# Reading a nanobody interface, mutation by mutation

The target is an ABC-transporter ATP-binding protein from Bacillota, possibly one domain of it: MLTYELRDVSLTLGRKRIFSGLDLKLEGRVIGLLGPNGAGKTSLMRLLATLLRPTRGQILLHGRDIVREPAYARTRIGYVPQHFRPPGDLTGRQVLQYLGALRDVVEAERIDRCLVQTGLSRVADQAAGAYSGGTLRRLALAQALLSDPQVLLMDEPTAGLDPEEQDRFQTLVRGLAERGAQVLISTHLLAEVSQLADTAVVLHEGRILFAGPAPDLLARTGAQRLQDAYLRLLRDPALQVVGARP

The starting binder is a 124-residue nanobody: QVQLVESGGGLVQAGGSLRLSCAASRRIFNGFTIAWFRQAPGKEREFVAKIILPLPWETYGDSVKGRFTISRDKGKNTVYLQMDSLKPEDTAVYYCAAEFPFSEVIARFNYNYWGQGTQVTVSS

A model of the two together, with the target as the first chain:
């Protein structure tokens, strides 16, 4: 079953056209979205998370049109933004309580489970303004888990983390995927997700250069690692798979 | 669009009370932080009080703690500032402001709005 399908999706933000008639089918347990900074990864993630509306086109989540029915999507997806800056005077617990209330997740037990899952229980009652970048990243994940999502969208989730924090995050992602969550991870480097991704999508300047099984990308480019495959695609247009259905 | 309208300012003698109101043009206060600030002539704007909705957590500036109370009207888009035991130092233009702090994860219009202000003058 497809996780997402984008049909003729365009997006303009101010004067900048980000996507022009984008067609894309996404399926897989762990989907790696590759691309350099500025390629449109954050805009695409925000569209899939219903944080942006496309200028035109349709977006389907598990066959349902989420441009028309964003509430359906919001009960099924969690979104981890690249930058998460809660009000510094709120505690981590208060951030989760606040966002939970907005999402009709008010049970203290659910809040506590999200804190435990992300390793935040010990610091939950400290002000978020005192949190390190790694702690803030885990809080961003904790709030994404409030809805017990079927689909988890993560925008550059390990950027700037030290290796130990990266490993902890990857272990958590692996556990969620093994329990049935579908995960979409964006990055400009896939080293931390290359062992996890079964599907790869390569985005460059608002265009899809490849979308399909990760082994197919490796075979097409002659590369042994996704990062090398990605670089070869960028350097050789003859290797690129444009847009739509394979 | 969202508009904030302050009301309830005026002239009062020291030791008296006033109640300021901040009314929003739409019923969309859920997800907002609603705050009061004040600015006396020649001084920088000072935080007075805020309330974080929908969970009414309240915070006060040190200079007004114990004398001022922020609250919301259930069923209306109105936030109140009850000001008791007023002092001449409380003389200022009082502004209501609203912001939405979680735009990264909640789909909302960007809301950083200020009212036009209401004058409070406390005479000796």
């Amino acid at each position: 079953m497809l996780t997402y399908e984008l049909r003729d999706v365009s997006l303009t933000l101010g004067r900048k056209r980000i996507f022009s008639g984008l067609d894309l089918k996404l399926e897989g347990r762990v989907i790696g979205l590759l691309g350099p900074n500025g390629a449109g990864k954050t805009s695409l993630m925000r569209l899939l998370a219903t944080l942006l509306r496309p200028t035109r086109g349709q977006i389907l989540l598990h066959g349902r049109d989420i441009v028309r029915e964003p509430a359906y999507a919001r009960t099924r997806i969690g979104y981890v933004p690249q930058h998460f800056r809660p009000p510094g005077d709120l505690t981590g617990r208060q951030v989760l309580q606040y966002l939970g209330a907005l999402r009709d997740v008010v049970e203290a037990e659910r809040i506590d489970r999200c804190l435990v899952q992300t390793g935040l229980s010990r610091v939950a009652d400290q002000a978020a303004g005192a949190y390190s970048g790694g702690t803030l990243r885990r809080l961003a994940l904790a709030q994404a888990l409030l809805s017990d999502p079927q689909v988890l969208l993560m925008d550059e989730p390990t950027a700037g983390l030290d290796p130990e924090e990266q490993d902890r995050f990857q272990t958590l992602v692996r556990g969620l995927a093994e329990r049935g969550a579908q995960v979409l991870i964006s990055t400009h480097l896939l080293a931390e997700v290359s062992q996890l991704a079964d599907t790869a999508v390569v985005l460059h300047e608002g265009r899809i250069l490849f979308a399909g099984p990760a082994p197919d990308l490796l075979a097409r480019t002659g590369a042994q690692r996704l990062q090398d495959a990605y670089l070869r695609l960028l350097r050789d247009p003859a290797l690129q798979v444009v847009g739509a259905r394979p | 669009q969202v508009q904030l309208v302050e009301s309830g300012g005026g002239l009062v003698q020291a030791g008296g009370s006033l109640r300021l109101s901040c009314a929003a043009s739409r019923r969309i206060f859920n997800g907002f932080t609603i705050a009061w600030f004040r600015q006396a002539p020649g001084k920088e704007r000072e935080f007075v009080a805020k309330i974080i909705l929908p969970l009414p957590w309240e915070t006060y500036g040190d200079s007004v703690k114990g004398r001022f109370t922020i609250s919301r009207d259930k069923g209306k888009n109105t936030v109140y500032l009850q000001m008791d035991s007023l002092k001449p130092e409380d003389t200022a233009v009082y502004y209501c402001a609203a912001e939405f702090p979680f735009s990264e994860v909640i789909a909302r219009f960007n809301y950083n709005y200020w009212g036009q202000g209401t004058q409070v003058t406390v005479s000796s």

The site combines a helical stretch (Gln94 to Arg103), loop residues such as Phe84, Pro87, Asp89 and Leu90, and a strand (Ile77 to Tyr79). Initially, the binder's CDR2 lies against the target's Leu90 and Tyr98, while its CDR3 reaches Phe84 and Leu99.

Every structure and every verdict on binding here is computed, not measured. Each trial mutates the incumbent, the best design so far. Numbering is sequential along each chain, not by an antibody scheme.

## N30R and V105Y

What happens with arginine in CDR1 and tyrosine in CDR3?

Result: The modelled interface deteriorates. The binder's Val105 sits among the target's Pro81, Phe84, Leu99 and Gln143, while its Asn30 only grazes the target. The variant cannot be placed reliably, so neither mutation can be singled out.

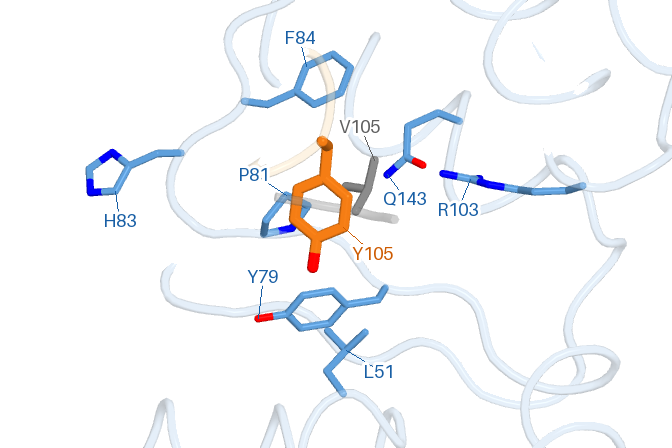
V105Y near the target's Pro81, Phe84 and Gln143, with the old side chain gray, the new orange and target residues blue. In every panel, a dashed line is a polar contact in that particular model; the text counts only contacts that most of the models share.

## P101A and E104P

Can CDR3 give up one proline and take on another?

Result: This is a poorer predicted binder. The binder's Pro101 rests on the target's Pro87, and its Glu104 hydrogen-bonds to the target's Arg85 backbone. Relocating a proline may reshape the loop, but no dependable pose emerges to confirm that.

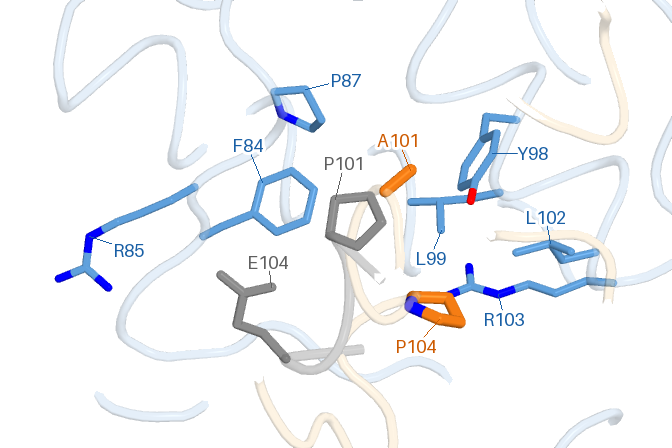
P101A and E104P, overlaid on the earlier pose, near the target's Phe84, Arg85 and Pro87.

## N30L and A107V

What about greasier side chains in CDR1 and CDR3?

Result: The variant is less likely to bind, by the model. The binder's Ala107 touches the target's Leu51, where branched valine might be cramped, though the new arrangement is too uncertain to tell.

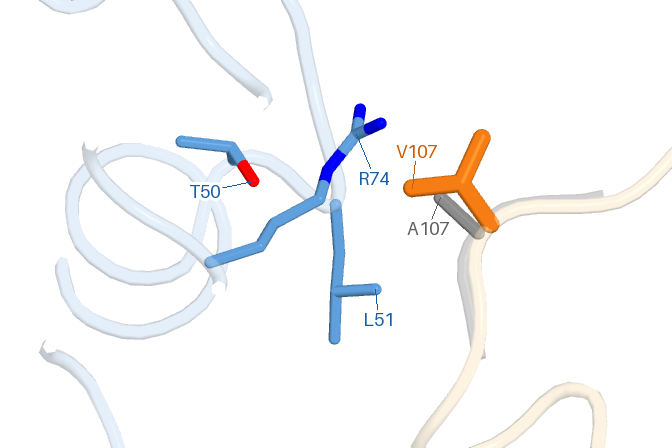
A107V near the target's Thr50, Leu51 and Arg74.

## L53K and S103F

How do a charge in CDR2 and a ring in CDR3 fare?

Result: The modelled interface deteriorates. The binder's Leu53 hydrogen-bonds through its backbone to the target's Tyr98, and its Ser103 makes only marginal contact. With no settled pose for the variant, the cause stays open.

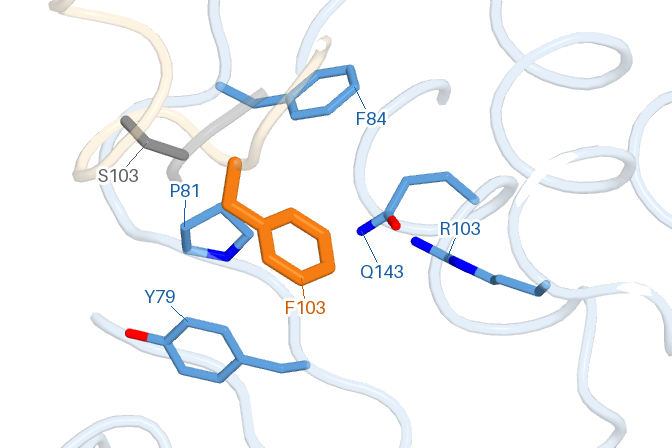
S103F near the target's Pro81, Phe84 and Arg103.

## P54L, W57I, F100P and V105Y

What if CDR2 and CDR3 change together?

Result: The modelled interface improves, and this becomes the incumbent. The pose shifts. The binder's Leu54 adds the target's Ala101 to proline's contacts with Tyr98 and Leu102, while the smaller Ile57 keeps only the target's Gln94. Position 100 has no lasting contact before or after.

The binder's Tyr105 leaves valine's pocket for the target's Leu51 and Tyr79, and its Glu104 gains a salt bridge to the target's Arg103. V105Y also appeared in the first trial, so its effect seems to depend on its companions.

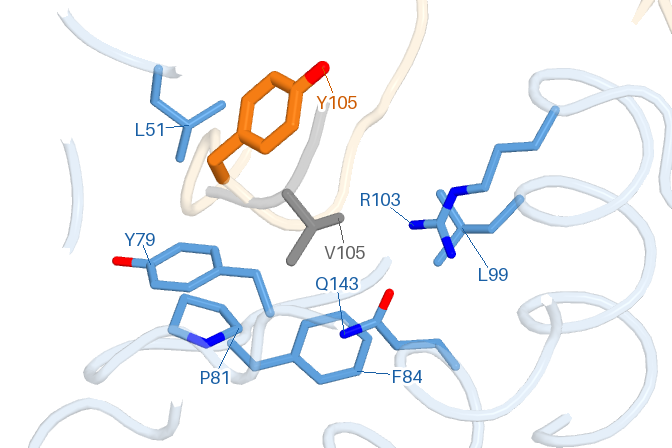
V105Y near the target's Leu51, Tyr79 and Phe84.

## L54F and P101Y

Is there room for aromatic rings in CDR2 and CDR3?

Result: This is a much poorer predicted binder, with no trustworthy pose. The binder's Leu54 already fits against the target's Tyr98, Ala101 and Leu102. Phenylalanine may crowd that surface, or replacing Pro101 may loosen CDR3.

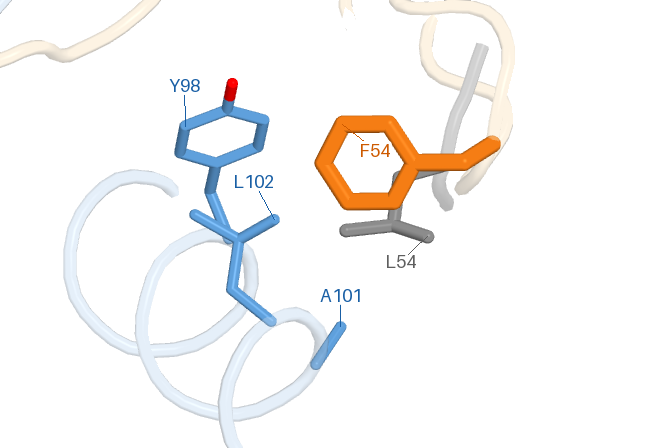
L54F, overlaid on the earlier pose, near the target's Tyr98, Ala101 and Leu102.

## T59V and Y105M

What follows from valine in CDR2 and flexible methionine in CDR3?

Result: The modelled interface holds about level, and the incumbent stays. The binder's Val59 leans on the target's Asp89 more than threonine does, but Met105 loses tyrosine's contacts with the target's Leu51 and Tyr79. Gain and loss may cancel.

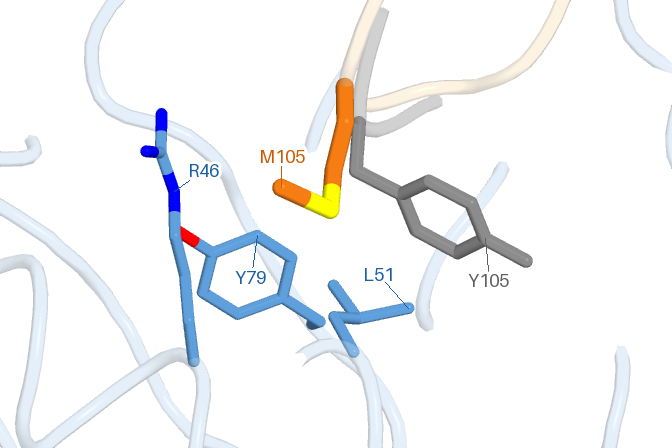
Y105M near the target's Arg46, Leu51 and Tyr79.

## N30R and S103E

Do new charges in CDR1 and CDR3 matter?

Result: The variant is more likely to bind, by the model, and takes over as incumbent. Neither new side chain holds a steady contact, so the effect may be indirect. The binder's Glu104 switches its salt bridge from the target's Arg103 to Arg46, and the binder's Pro101 and Tyr105 gain the target's Leu102 and Pro81, respectively.

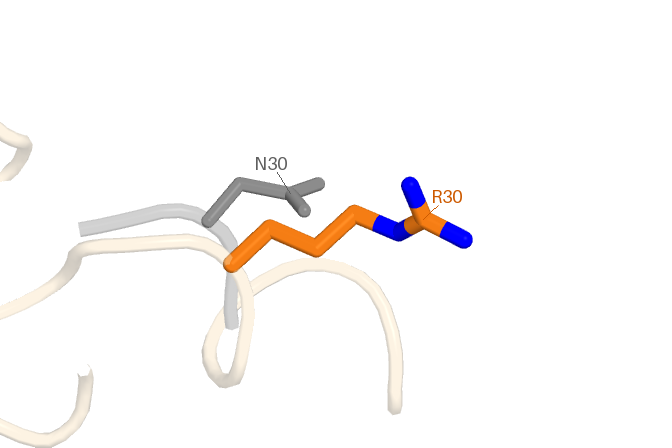
N30R, with no target residue near enough to draw.

## L55N and I57M

How does CDR2 respond to a polar amide and an unbranched side chain?

Result: The modelled interface deteriorates sharply, leaving no reliable pose. In the incumbent, Leu55 covers the target's Gln97 and Tyr98, and Ile57 meets the target's Leu90 and Gln94. Asparagine plausibly covers that helix face less well, though methionine may contribute.

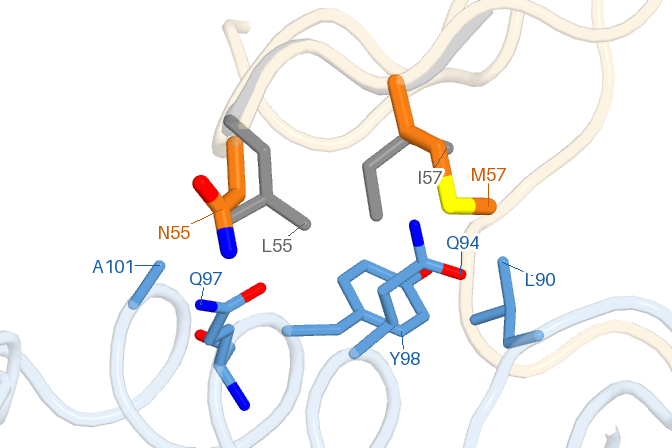
L55N and I57M, overlaid on the earlier pose, near the target's Leu90, Gln94, Gln97 and Tyr98.

## K50T, P101I, I106N and F109L

What happens when CDR2 loses a charge and CDR3 is remodelled?

Result: By the model, the variant is far less likely to bind. Threonine cannot reproduce the salt bridge from the binder's Lys50 to the target's Asp89. The replaced CDR3 residues also touch the target, at Leu102, His83, Arg85 and Pro87. Without a credible pose, these effects cannot be separated.

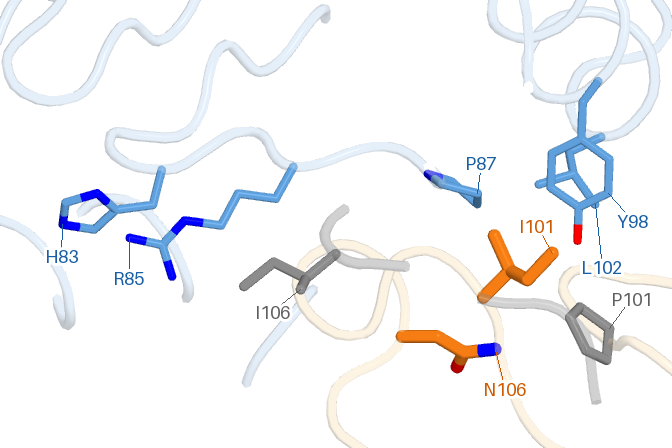
P101I and I106N near the target's His83, Arg85 and Leu102.

## G31K and E104P

What do lysine in CDR1 and proline in CDR3 bring?

Result: Predicted binding is about unchanged, so neither is kept. The binder's Lys31 lies against the target's Leu102, which glycine only brushes. Its Pro104 trades the salt bridge with the target's Arg46 for nonpolar contact with Phe84 and Gln143, while its Tyr105 loses a backbone hydrogen bond to the target's Arg85.

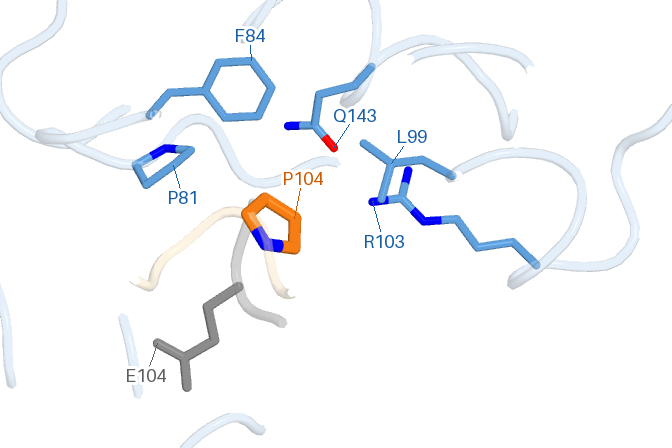
E104P near the target's Phe84 and Gln143, with the old binder overlaid on the new pose.

## F102I and Y105H

Can smaller side chains replace these CDR3 aromatics?

Result: This is a poorer predicted binder. The binder's Ile102 keeps phenylalanine's contacts with the target's Pro87, Tyr98 and Leu99. His105, however, loses tyrosine's hold on the target's Tyr79, Pro81, Phe84 and Gln143, and backbone hydrogen bonds to the target's Arg85 disappear. That points toward position 105 without isolating it.

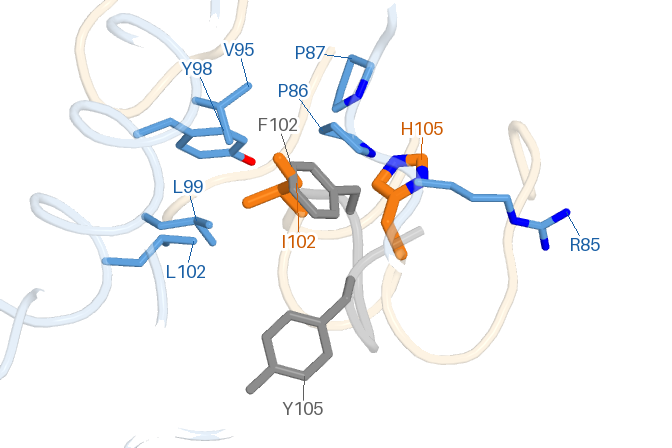
F102I and Y105H near the target's Arg85, Pro87, Tyr98 and Leu99.

## I28F, G31K, F32Y and E104P

What if G31K and E104P return with additional CDR1 mutations?

Result: The modelled interface improves, and all four enter the incumbent. The binder's Lys31 again meets the target's Leu102, and its Pro104 exchanges the salt bridge for the target's Phe84 and Leu99. Since G31K and E104P alone were neutral, I28F, F32Y or both appear to make the difference. Neither steadily touches the target, so contacts do not explain why.

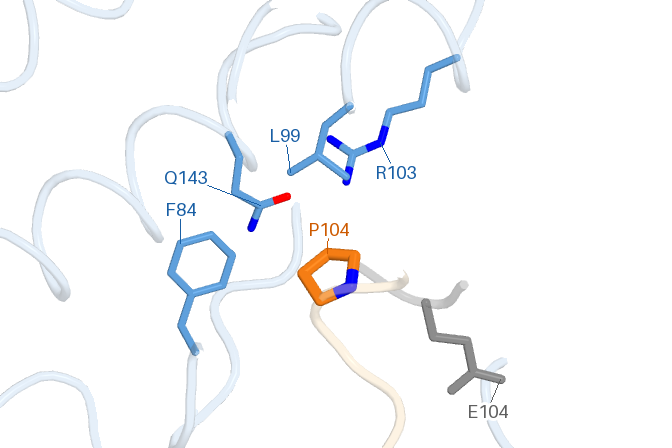
E104P near the target's Phe84 and Leu99, with the old binder overlaid on the new pose.

## T33E and I57V

How do an acid in CDR1 and a shorter CDR2 side chain fare?

Result: The model finds this variant much less likely to bind and cannot place it with certainty. The binder's Thr33 skims the target's Tyr98, where burying a charge could be costly. Valine may also fall short of the target's Gln94, which Ile57 reaches.

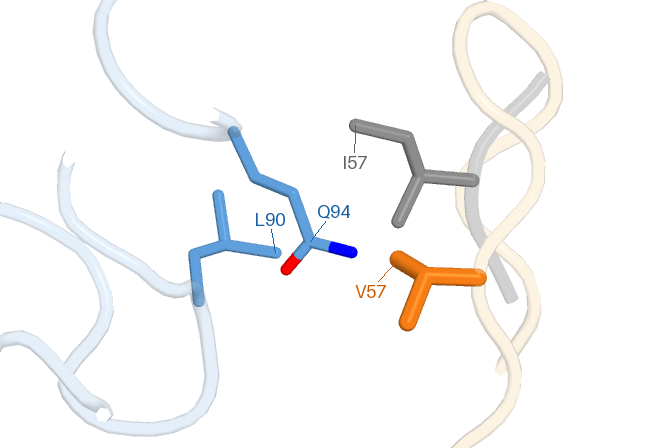
I57V near the target's Leu90 and Gln94.

## I52F, L55F, T59L and P104A

What about bulkier CDR2 residues with alanine in CDR3?

Result: The modelled interface deteriorates. The binder's Phe52 reaches the same target residues as isoleucine, and Phe55 loses the target's Tyr98. Leu59 cannot make threonine's hydrogen bond to the target's Asp89. Ala104 keeps proline's contacts and adds the target's Gln143, so the CDR2 losses are plausible causes.

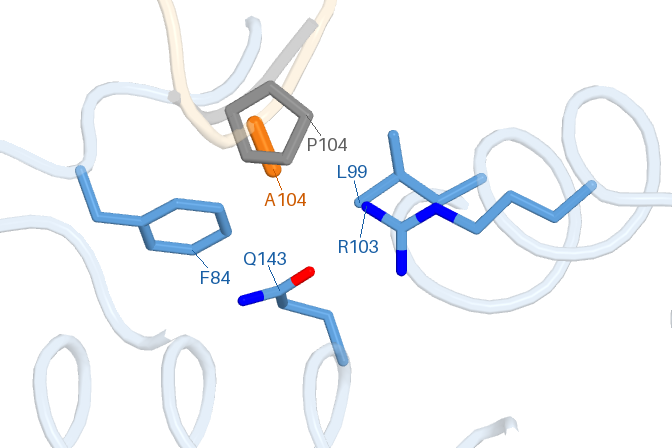
P104A near the target's Phe84, Leu99 and Gln143.

## K50R and E103D

Does size matter when charges stay the same, in CDR2 and CDR3?

Result: This is a better predicted binder and the new incumbent. The binder's Arg50 preserves the salt bridge to the target's Asp89 and also reaches Pro87. Where glutamate has no steady partner, the shorter Asp103 touches the target's Leu99 and pairs with its Arg103. Either mutation could account for the gain.

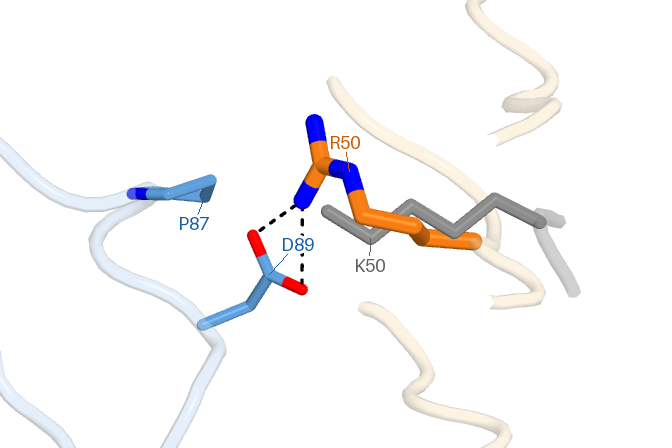
K50R near the target's Pro87 and Asp89.

## The final design

The last incumbent is the best overall, a far better predicted binder than the start, with a confidently modelled interface: QVQLVESGGGLVQAGGSLRLSCAASRRFFRKYTIAWFRQAPGKEREFVARIILLLPIETYGDSVKGRFTISRDKGKNTVYLQMDSLKPEDTAVYYCAAEPPFDPYIARFNYNYWGQGTQVTVSS

It carries I28F, N30R, G31K, F32Y, K50R, P54L, W57I, F100P, S103D, E104P and V105Y.

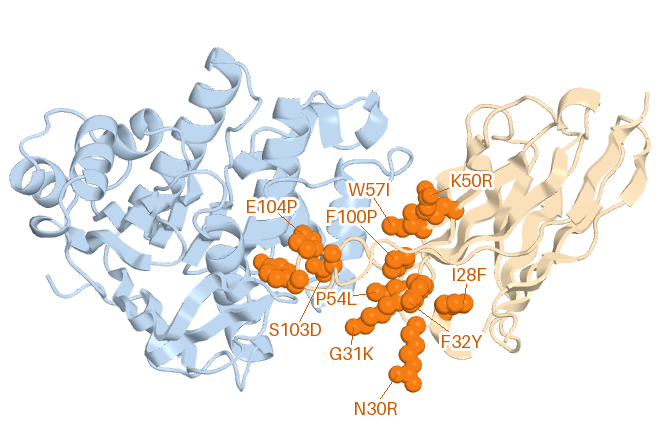
The final complex, with the target pale blue, the binder pale orange and side chains that differ from the start as orange spheres.

## What this target wants

The predictions favor a hydrophobic center. The binder's Phe102 sits among the target's Phe84, Pro86, Pro87, Leu90, Val95, Tyr98 and Leu99. Aliphatic side chains at binder positions 52, 54, 55 and 57 cover the adjoining surface. The binder's compact Pro104 fits against the target's Pro81 and Phe84, while its Tyr105 hydrogen-bonds to the target's strand backbone at Ile77 and Tyr79.

Around that center, they favor matched polar groups: the binder's Arg50 and Thr59 for the target's Asp89, and the binder's Asp103 for the target's Arg103.

They disfavor variants that put aromatics at binder positions 52, 54 or 55, a polar residue at 55 or an acid at 33, or that remove Pro101 or the positive charge at 50. Those mutations all came in combinations, so each is a caution rather than a rule.